Edits to an antibody Fv modelled against a DUF4286 family protein

The target is a DUF4286 family protein from an Alphaproteobacteria bacterium, possibly a single domain of it: MIGSEWLLVVTVDVDADVEADWNTWYDTVHAPDALACPGVRNCVRLVDERPARVRGMDSRPGDNGRAYITIYEIDGPHVLETKEFQAMRGWAHFADKVRSTTRCYRTTRKEFARR

The starting Fv, with heavy and light chains each numbered sequentially, is: VH: QVQLVQSGAEVKKPGSSVKVSCKASGGTSNYQRFSWVRQAPGQGLEWMGWITLIPGRPNYAQKFQGRVIITADESSNTAYMELNSLKSEDTAVYYCAKLLLVKDSGGSPTPGWVMDIWGQGTMVTVSS VL: DIVLTQTPLSLPVSLGDQASISCRSSQSLLQSNGINALHWYLQKPGQSPKLLIYKASDRASGVPDRFSGSGSGTDFTLKISRVEAEDLGVYFCSQSAVFYPRTFGAGTKLELK

Predicted structure:
Amino acid sequence: MIGSEWLLVVTVDVDADVEADWNTWYDTVHAPDALACPGVRNCVRLVDERPARVRGMDSRPGDNGRAYITIYEIDGPHVLETKEFQAMRGWAHFADKVRSTTRCYRTTRKEFARR
Amino acid sequence: QVQLVQSGAEVKKPGSSVKVSCKASGGTSNYQRFSWVRQAPGQGLEWMGWITLIPGRPNYAQKFQGRVIITADESSNTAYMELNSLKSEDTAVYYCAKLLLVKDSGGSPTPGWVMDIWGQGTMVTVSS
Amino acid sequence: DIVLTQTPLSLPVSLGDQASISCRSSQSLLQSNGINALHWYLQKPGQSPKLLIYKASDRASGVPDRFSGSGSGTDFTLKISRVEAEDLGVYFCSQSAVFYPRTFGAGTKLELK
Repeated sequence: MIGSEWLLVVTVDVDADVEADWNTWYDTVHAPDALACPGVRNCVRLVDERPARVRGMDSRPGDNGRAYITIYEIDGPHVLETKEFQAMRGWAHFADKVRSTTRCYRTTRKEFARR
Repeated sequence: QVQLVQSGAEVKKPGSSVKVSCKASGGTSNYQRFSWVRQAPGQGLEWMGWITLIPGRPNYAQKFQGRVIITADESSNTAYMELNSLKSEDTAVYYCAKLLLVKDSGGSPTPGWVMDIWGQGTMVTVSS
Repeated sequence: DIVLTQTPLSLPVSLGDQASISCRSSQSLLQSNGINALHWYLQKPGQSPKLLIYKASDRASGVPDRFSGSGSGTDFTLKISRVEAEDLGVYFCSQSAVFYPRTFGAGTKLELK
């Protein structure tokens, strides 16, 4: 499990026609800038391997895009209010090609070990 | 080999504006980042702001917020810095610098852009 | 903004001397990945600054091994093992520990006695 008390979780659906460019921007500009913000510790990016085959959860026909998650380990919710974080957040010129949700989570401190 | 060539020296009156250009030649990238740094005569270096060439979003040091406009033209690989409402204390050499994204020993990007390649500087003199 | 304090501001030397320049930061420059976001620049007379050391201790391309950087957190040192004439100029430390702004130390002028 992630060892940080606080997580910032960003879920993103990106249009297929900009996906490659958006990933290049994310990896070379956006994530490094986020990691330079006070109180941002680590960042991991996830991509769906294929749409889940759960009723009502599949990508719609014609969407063609992929779903992504970014998980930031942060010191606490105050990180979101720093001038540095405010200046770097957002989707820049991708804003109308991306649908995203951002939520700040605190661990319940309940971790369940296997075996 | 990347080189940065800046526009020539300028003499300006107080209250006017100056726009300095910085053209990168050689190597191209979708996401080059350029800083502007100034140095008054006999003084140290002062970071003014930067821009990523694409998407062209600048960030400014607080001191210059509202007076500086940093722009970029991706087609000509050129960054611009415009400083408005000039005062005599704005007399300085203005440098552009191309930033390099720092990577760890495994080749992964890390936080912290470093100013790697610098232009020759542009002297701007503000006098009556 | 992160304040960088360099000492000394002027460092008179003879050629062949060892030289040491200090940079102290108002806050830690050690990133969560273990990298120190502290860099050194040399500005020779009449020239633009040039990157000398980055990440506290890594030499930029073409920089001789007589230059070494050390330190972590808030205290950093640049050393020159044998000063040569081409090393004269002003040395600046700079930080990239936050998204912006970049800041610089006031500079250390390395000059002949």

Every structure and outcome described here is a computed prediction, and none rests on a binding measurement.

In round 1, heavy p.Trp113Arg ranks worse than the starting design. The edit replaces a large aromatic side chain in CDR-H3 with a flexible, positively charged one. Neither version settles into a reliable position on the target, so there are no contacts to explain the drop.

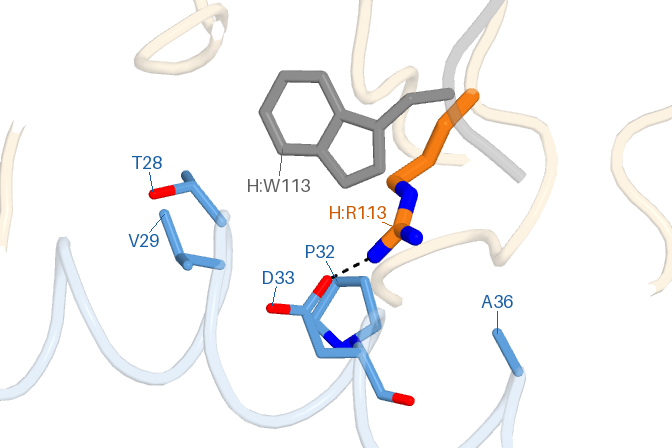
Heavy p.Trp113Arg near target Thr28, Val29, Pro32, Asp33 and Ala36, with the old side chain gray, the new one orange and target residues blue. Dashes in these pictures mark polar contacts in a single prediction; some don't hold up in repeat predictions, and the text doesn't count them.

Round 2 tests heavy p.Leu101Trp, which ranks worse than the start. This puts a much bulkier hydrophobic group into CDR-H3, but the docking is uncertain with either residue, and the cause cannot be traced.

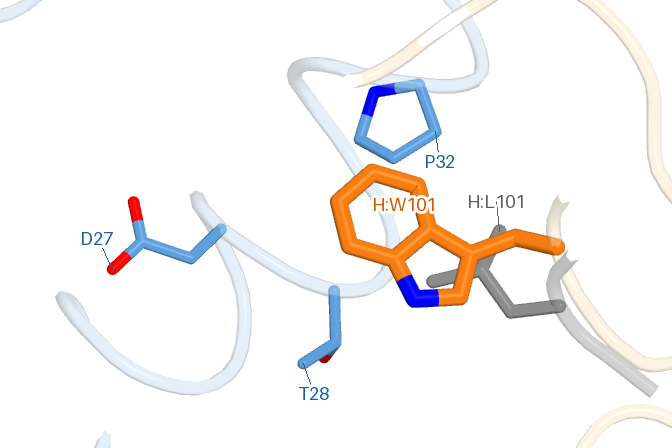
Heavy p.Leu101Trp with target Asp27, Thr28 and Pro32.

Heavy p.Trp113Leu, in round 3, also ranks worse. Leucine keeps the position hydrophobic while reducing its size, yet the Fv still has no dependable placement. The starting sequence remains the best design so far.

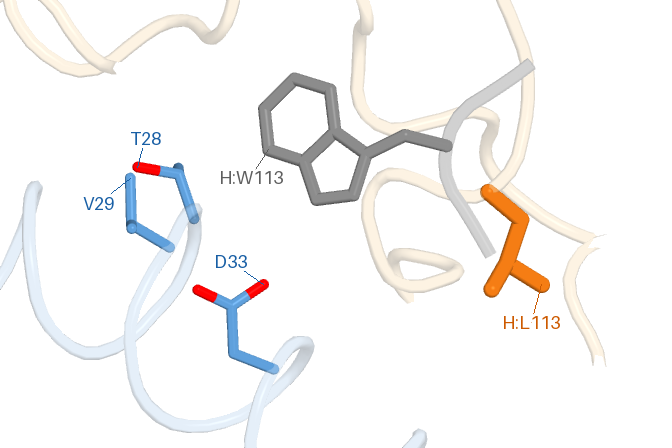
Heavy p.Trp113Leu beside target Thr28, Val29 and Asp33.

With light p.Phe99Leu in round 4, the design ranks better and becomes the best design so far. Where phenylalanine gave no trustworthy pose, the Fv now docks with Leu99 of CDR-L3 against target Asp33, Ala36 and Glu84, and its backbone forms a hydrogen bond with the backbone of Ala36. These target residues lie in helices. A smaller, branched side chain may fit between them more easily than a rigid ring, letting the backbones approach each other.

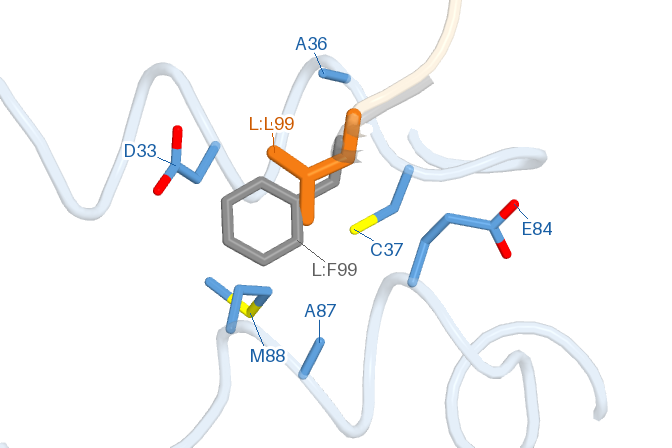
Light p.Phe99Leu among target Asp33, Ala36, Cys37, Glu84, Ala87 and Met88.

Round 5 combines heavy p.Arg57Pro, heavy p.Ser108Asn and light p.Tyr100His, and ranks far worse. Beforehand, Arg57 in CDR-H2 only grazes target Ala87, Met88 and Arg89, Ser108 in CDR-H3 has no lasting contact, and Tyr100 in CDR-L3 rests on Ala87. Afterwards the pose is no longer reliable. Proline may constrain CDR-H2 unfavorably, or the smaller, more polar histidine may cover Ala87 poorly, but the effects cannot be separated.

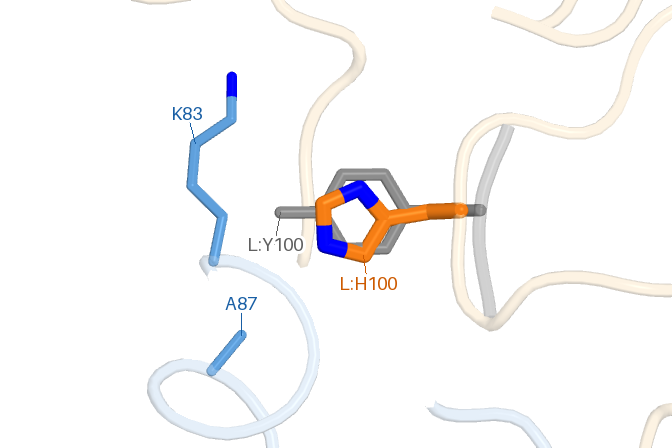
Light p.Tyr100His with target Lys83 and Ala87.

In round 6, heavy p.Pro55Arg, heavy p.Pro111Ile and light p.Tyr100Trp together rank worse. All the replaced residues lie against small or aliphatic target side chains: Pro55 of CDR-H2 on Ala92, Pro111 of CDR-H3 on Leu35 and Ala36, and Tyr100 on Ala87. The variant has no convincing pose. Removing prolines can loosen loops, and larger side chains may crowd these spots, though no single edit can be blamed.

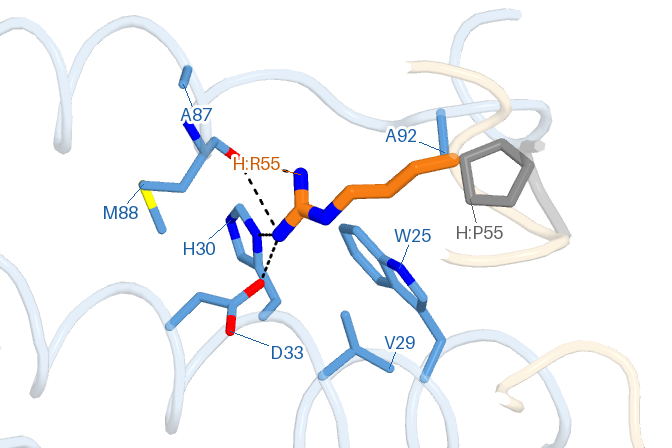
Heavy p.Pro55Arg with target Trp25, Val29, His30, Asp33, Ala87, Met88 and Ala92.

The edit in round 7, light p.Pro101Ser, ranks worse. Neither residue at this CDR-L3 position keeps in touch with the target, but the nearby light Leu99 loses its backbone hydrogen bond to target Ala36. Heavy Trp113 gains packing on target Pro32, evidently without making up the difference. Proline restricts backbone motion, so it probably helps hold the loop in the shape that presents Leu99.

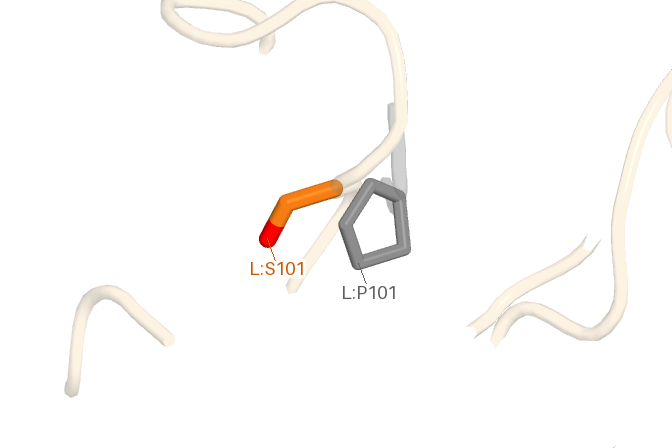
Light p.Pro101Ser, with no target residue near enough to be drawn.

Heavy p.Tyr31Phe ranks worse in round 8. Tyr31, in CDR-H1, forms a hydrogen bond with target Asp21 and packs against Asp21, Thr24, Trp25, Val29 and His93. Phenylalanine, which lacks only the hydroxyl, loses that bond and stays against just Thr24 and Trp25. The polar group therefore seems to help seat the whole ring between the target helix and the loop carrying His93.

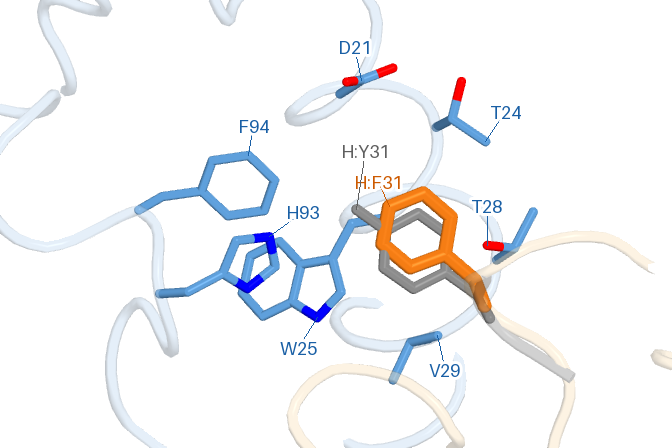
Heavy p.Tyr31Phe with target Asp21, Thr24, Trp25, Thr28, Val29, His93 and Phe94.

Round 9 pairs heavy p.Arg33Ile with heavy p.Pro111Val, and the result ranks far worse. Arg33 of CDR-H1 had formed a salt bridge with target Asp33, while Pro111 lay on Leu35 and Ala36; the variant cannot be placed with confidence. Isoleucine offers no charge to pair with an aspartate, and valine lacks the backbone restraint of proline. Either change, or both, could account for the drop.

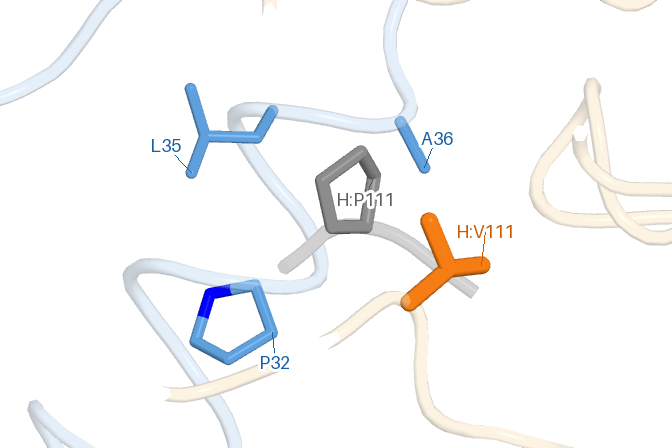
Heavy p.Pro111Val, laid onto the earlier design's pose, with target Pro32, Leu35 and Ala36.

Heavy p.Thr52Val and light p.Tyr99 in place of leucine, written p.Leu99Tyr, rank worse together in round 10. In CDR-H2, Val52 packs against target Val29, which threonine only brushed. Tyr99 keeps the packing on target Asp33 and Ala36 and gains a hydrogen bond to Asp33, but gives up the Glu84 contact and the backbone bond to Ala36. Elsewhere, heavy Trp113 comes to rest on target Pro32, and light Ser32 loses its packing on target Arg41. Taken with round 4, this suggests that an aromatic ring suits light position 99 less well than leucine, although the valine may contribute. The round 4 design remains the best design so far.

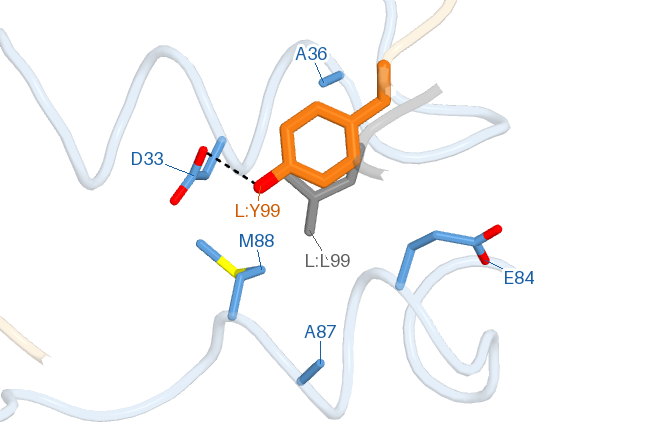
Light p.Leu99Tyr with target Asp33, Ala36, Glu84, Ala87 and Met88.

Round 11 brings together heavy p.Asn30Arg, p.Ile54Leu and p.Trp113Arg; the design ranks better, and all three edits are carried forward. In CDR-H1, Arg30 forms a salt bridge with target Asp21, where asparagine had no persistent contact. Leu54 in CDR-H2 lies on target His93, as isoleucine did. Trp113 had only skimmed target Thr28, Val29, Pro32 and Asp33, whereas Arg113 forms a salt bridge with Asp33 and hydrogen bonds to the backbone of Thr28 and Val29. Pairing positive charges with this acidic helix is a plausible source of the gain, but no edit is isolated. The same p.Trp113Arg ranked worse alone in round 1, so any benefit appears to depend on context, perhaps the pose that arrives with light Leu99 or the accompanying edits.

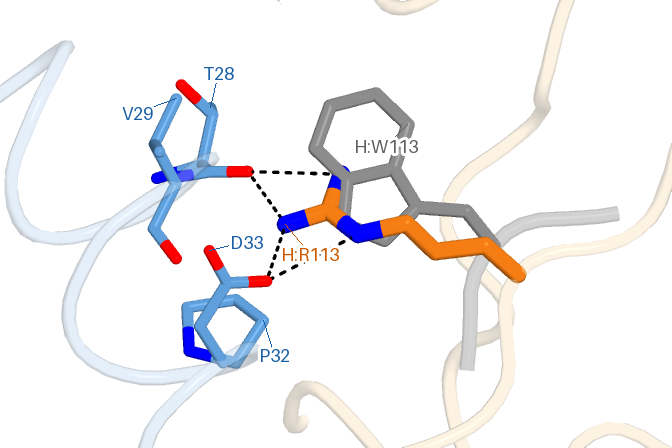
Heavy p.Trp113Arg with target Thr28, Val29, Pro32 and Asp33.

In round 12, heavy p.Arg57Lys with heavy p.Leu100Arg ranks better, giving a new best design so far. Arg57, which by now has a hydrogen bond to the backbone of target Ala87, gives way to a lysine with no stable contact. Heavy position 100, in CDR-H3, does not consistently reach the target as either leucine or arginine. The contacts do not explain this improvement.

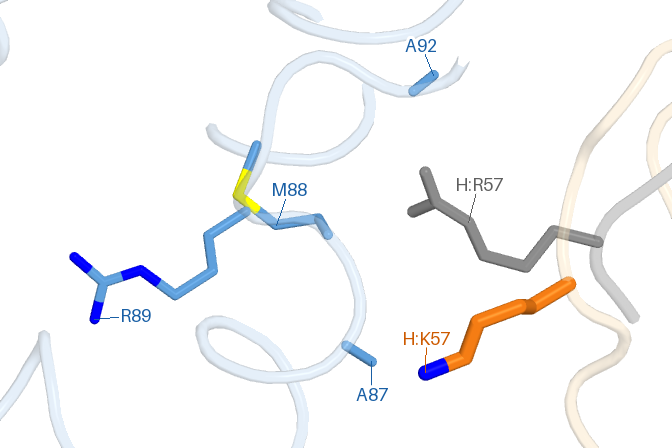
Heavy p.Arg57Lys near target Ala87, Met88, Arg89 and Ala92.

Heavy p.Gly106Ser leaves the ranking essentially unchanged in round 13 and is not kept. Neither residue has a sustained contact with the target, and this part of CDR-H3 appears to tolerate a small polar side chain.

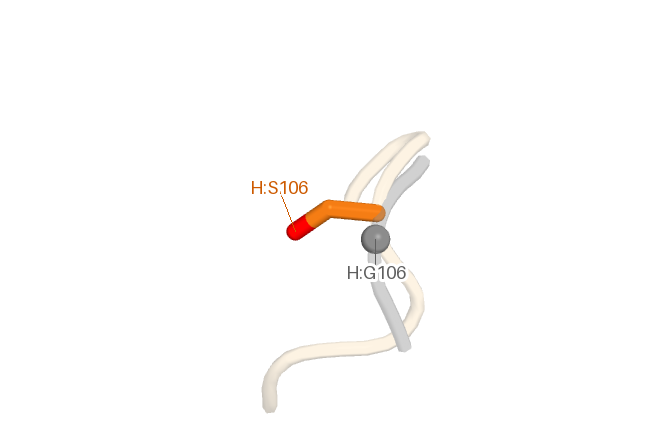
Heavy p.Gly106Ser, with no target residue close enough to be shown.

Round 14 introduces heavy p.Tyr31His, which ranks worse. In the best design so far, Tyr31 forms hydrogen bonds with both target Asp21 and His93. Histidine retains the bond to Asp21 and the packing on Thr24, Trp25 and Val29, but loses its packing on Asp21 and all contact with His93. Together with round 8, this suggests that the site favors both the reach and the hydroxyl of tyrosine, since phenylalanine and histidine each reproduce only part of its role.

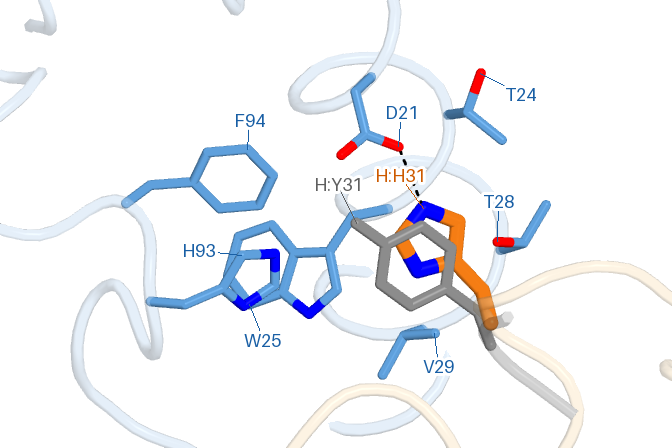
Heavy p.Tyr31His with target Asp21, Thr24, Trp25, Thr28, Val29, His93 and Phe94.

The best design overall comes from round 12 and carries light p.Phe99Leu with heavy p.Asn30Arg, p.Ile54Leu, p.Arg57Lys, p.Leu100Arg and p.Trp113Arg. It ranks far better than the start, and its predicted interface is moderately confident. Its sequence is: VH: QVQLVQSGAEVKKPGSSVKVSCKASGGTSRYQRFSWVRQAPGQGLEWMGWITLLPGKPNYAQKFQGRVIITADESSNTAYMELNSLKSEDTAVYYCAKLRLVKDSGGSPTPGRVMDIWGQGTMVTVSS VL: DIVLTQTPLSLPVSLGDQASISCRSSQSLLQSNGINALHWYLQKPGQSPKLLIYKASDRASGVPDRFSGSGSGTDFTLKISRVEAEDLGVYFCSQSAVLYPRTFGAGTKLELK

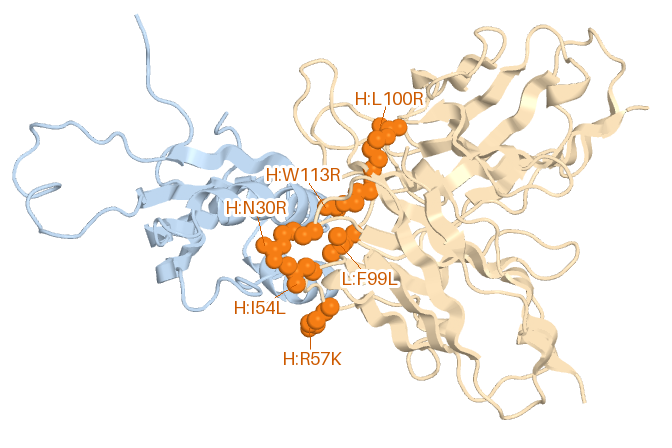
The whole final complex, with the target pale blue, the binder pale orange and side chains that differ from the start as orange spheres.

Against this target, the predictions favor a binder that follows the helical surface from Asp21 to Ala36, meeting its aspartates with positive charges. Heavy Arg30 pairs with target Asp21, while heavy Arg33 and Arg113 pair with target Asp33, the latter arginine also bonding to the backbone of Thr28. Heavy position 31 is best served by tyrosine, which links target Asp21 and His93 while covering Thr24, Trp25 and Val29. Compact nonpolar side chains occupy the rest of this surface: heavy Leu101 on target Thr28 and Pro32, heavy Pro111 on Leu35 and Ala36, and light Leu99 against Asp33, Ala36 and Glu84, with its backbone bonded to Ala36. Light Tyr100 rests on target Ala87, and light Ser32 lies against target Arg41 and bonds to its backbone.

The predictions disfavor phenylalanine or histidine at heavy 31, an aromatic ring at light 99, and exchanging light Pro101 for serine, even though that proline acts only indirectly. Replacing heavy Arg33, heavy Pro111 or light Tyr100 also looks risky, although each was changed only alongside other edits.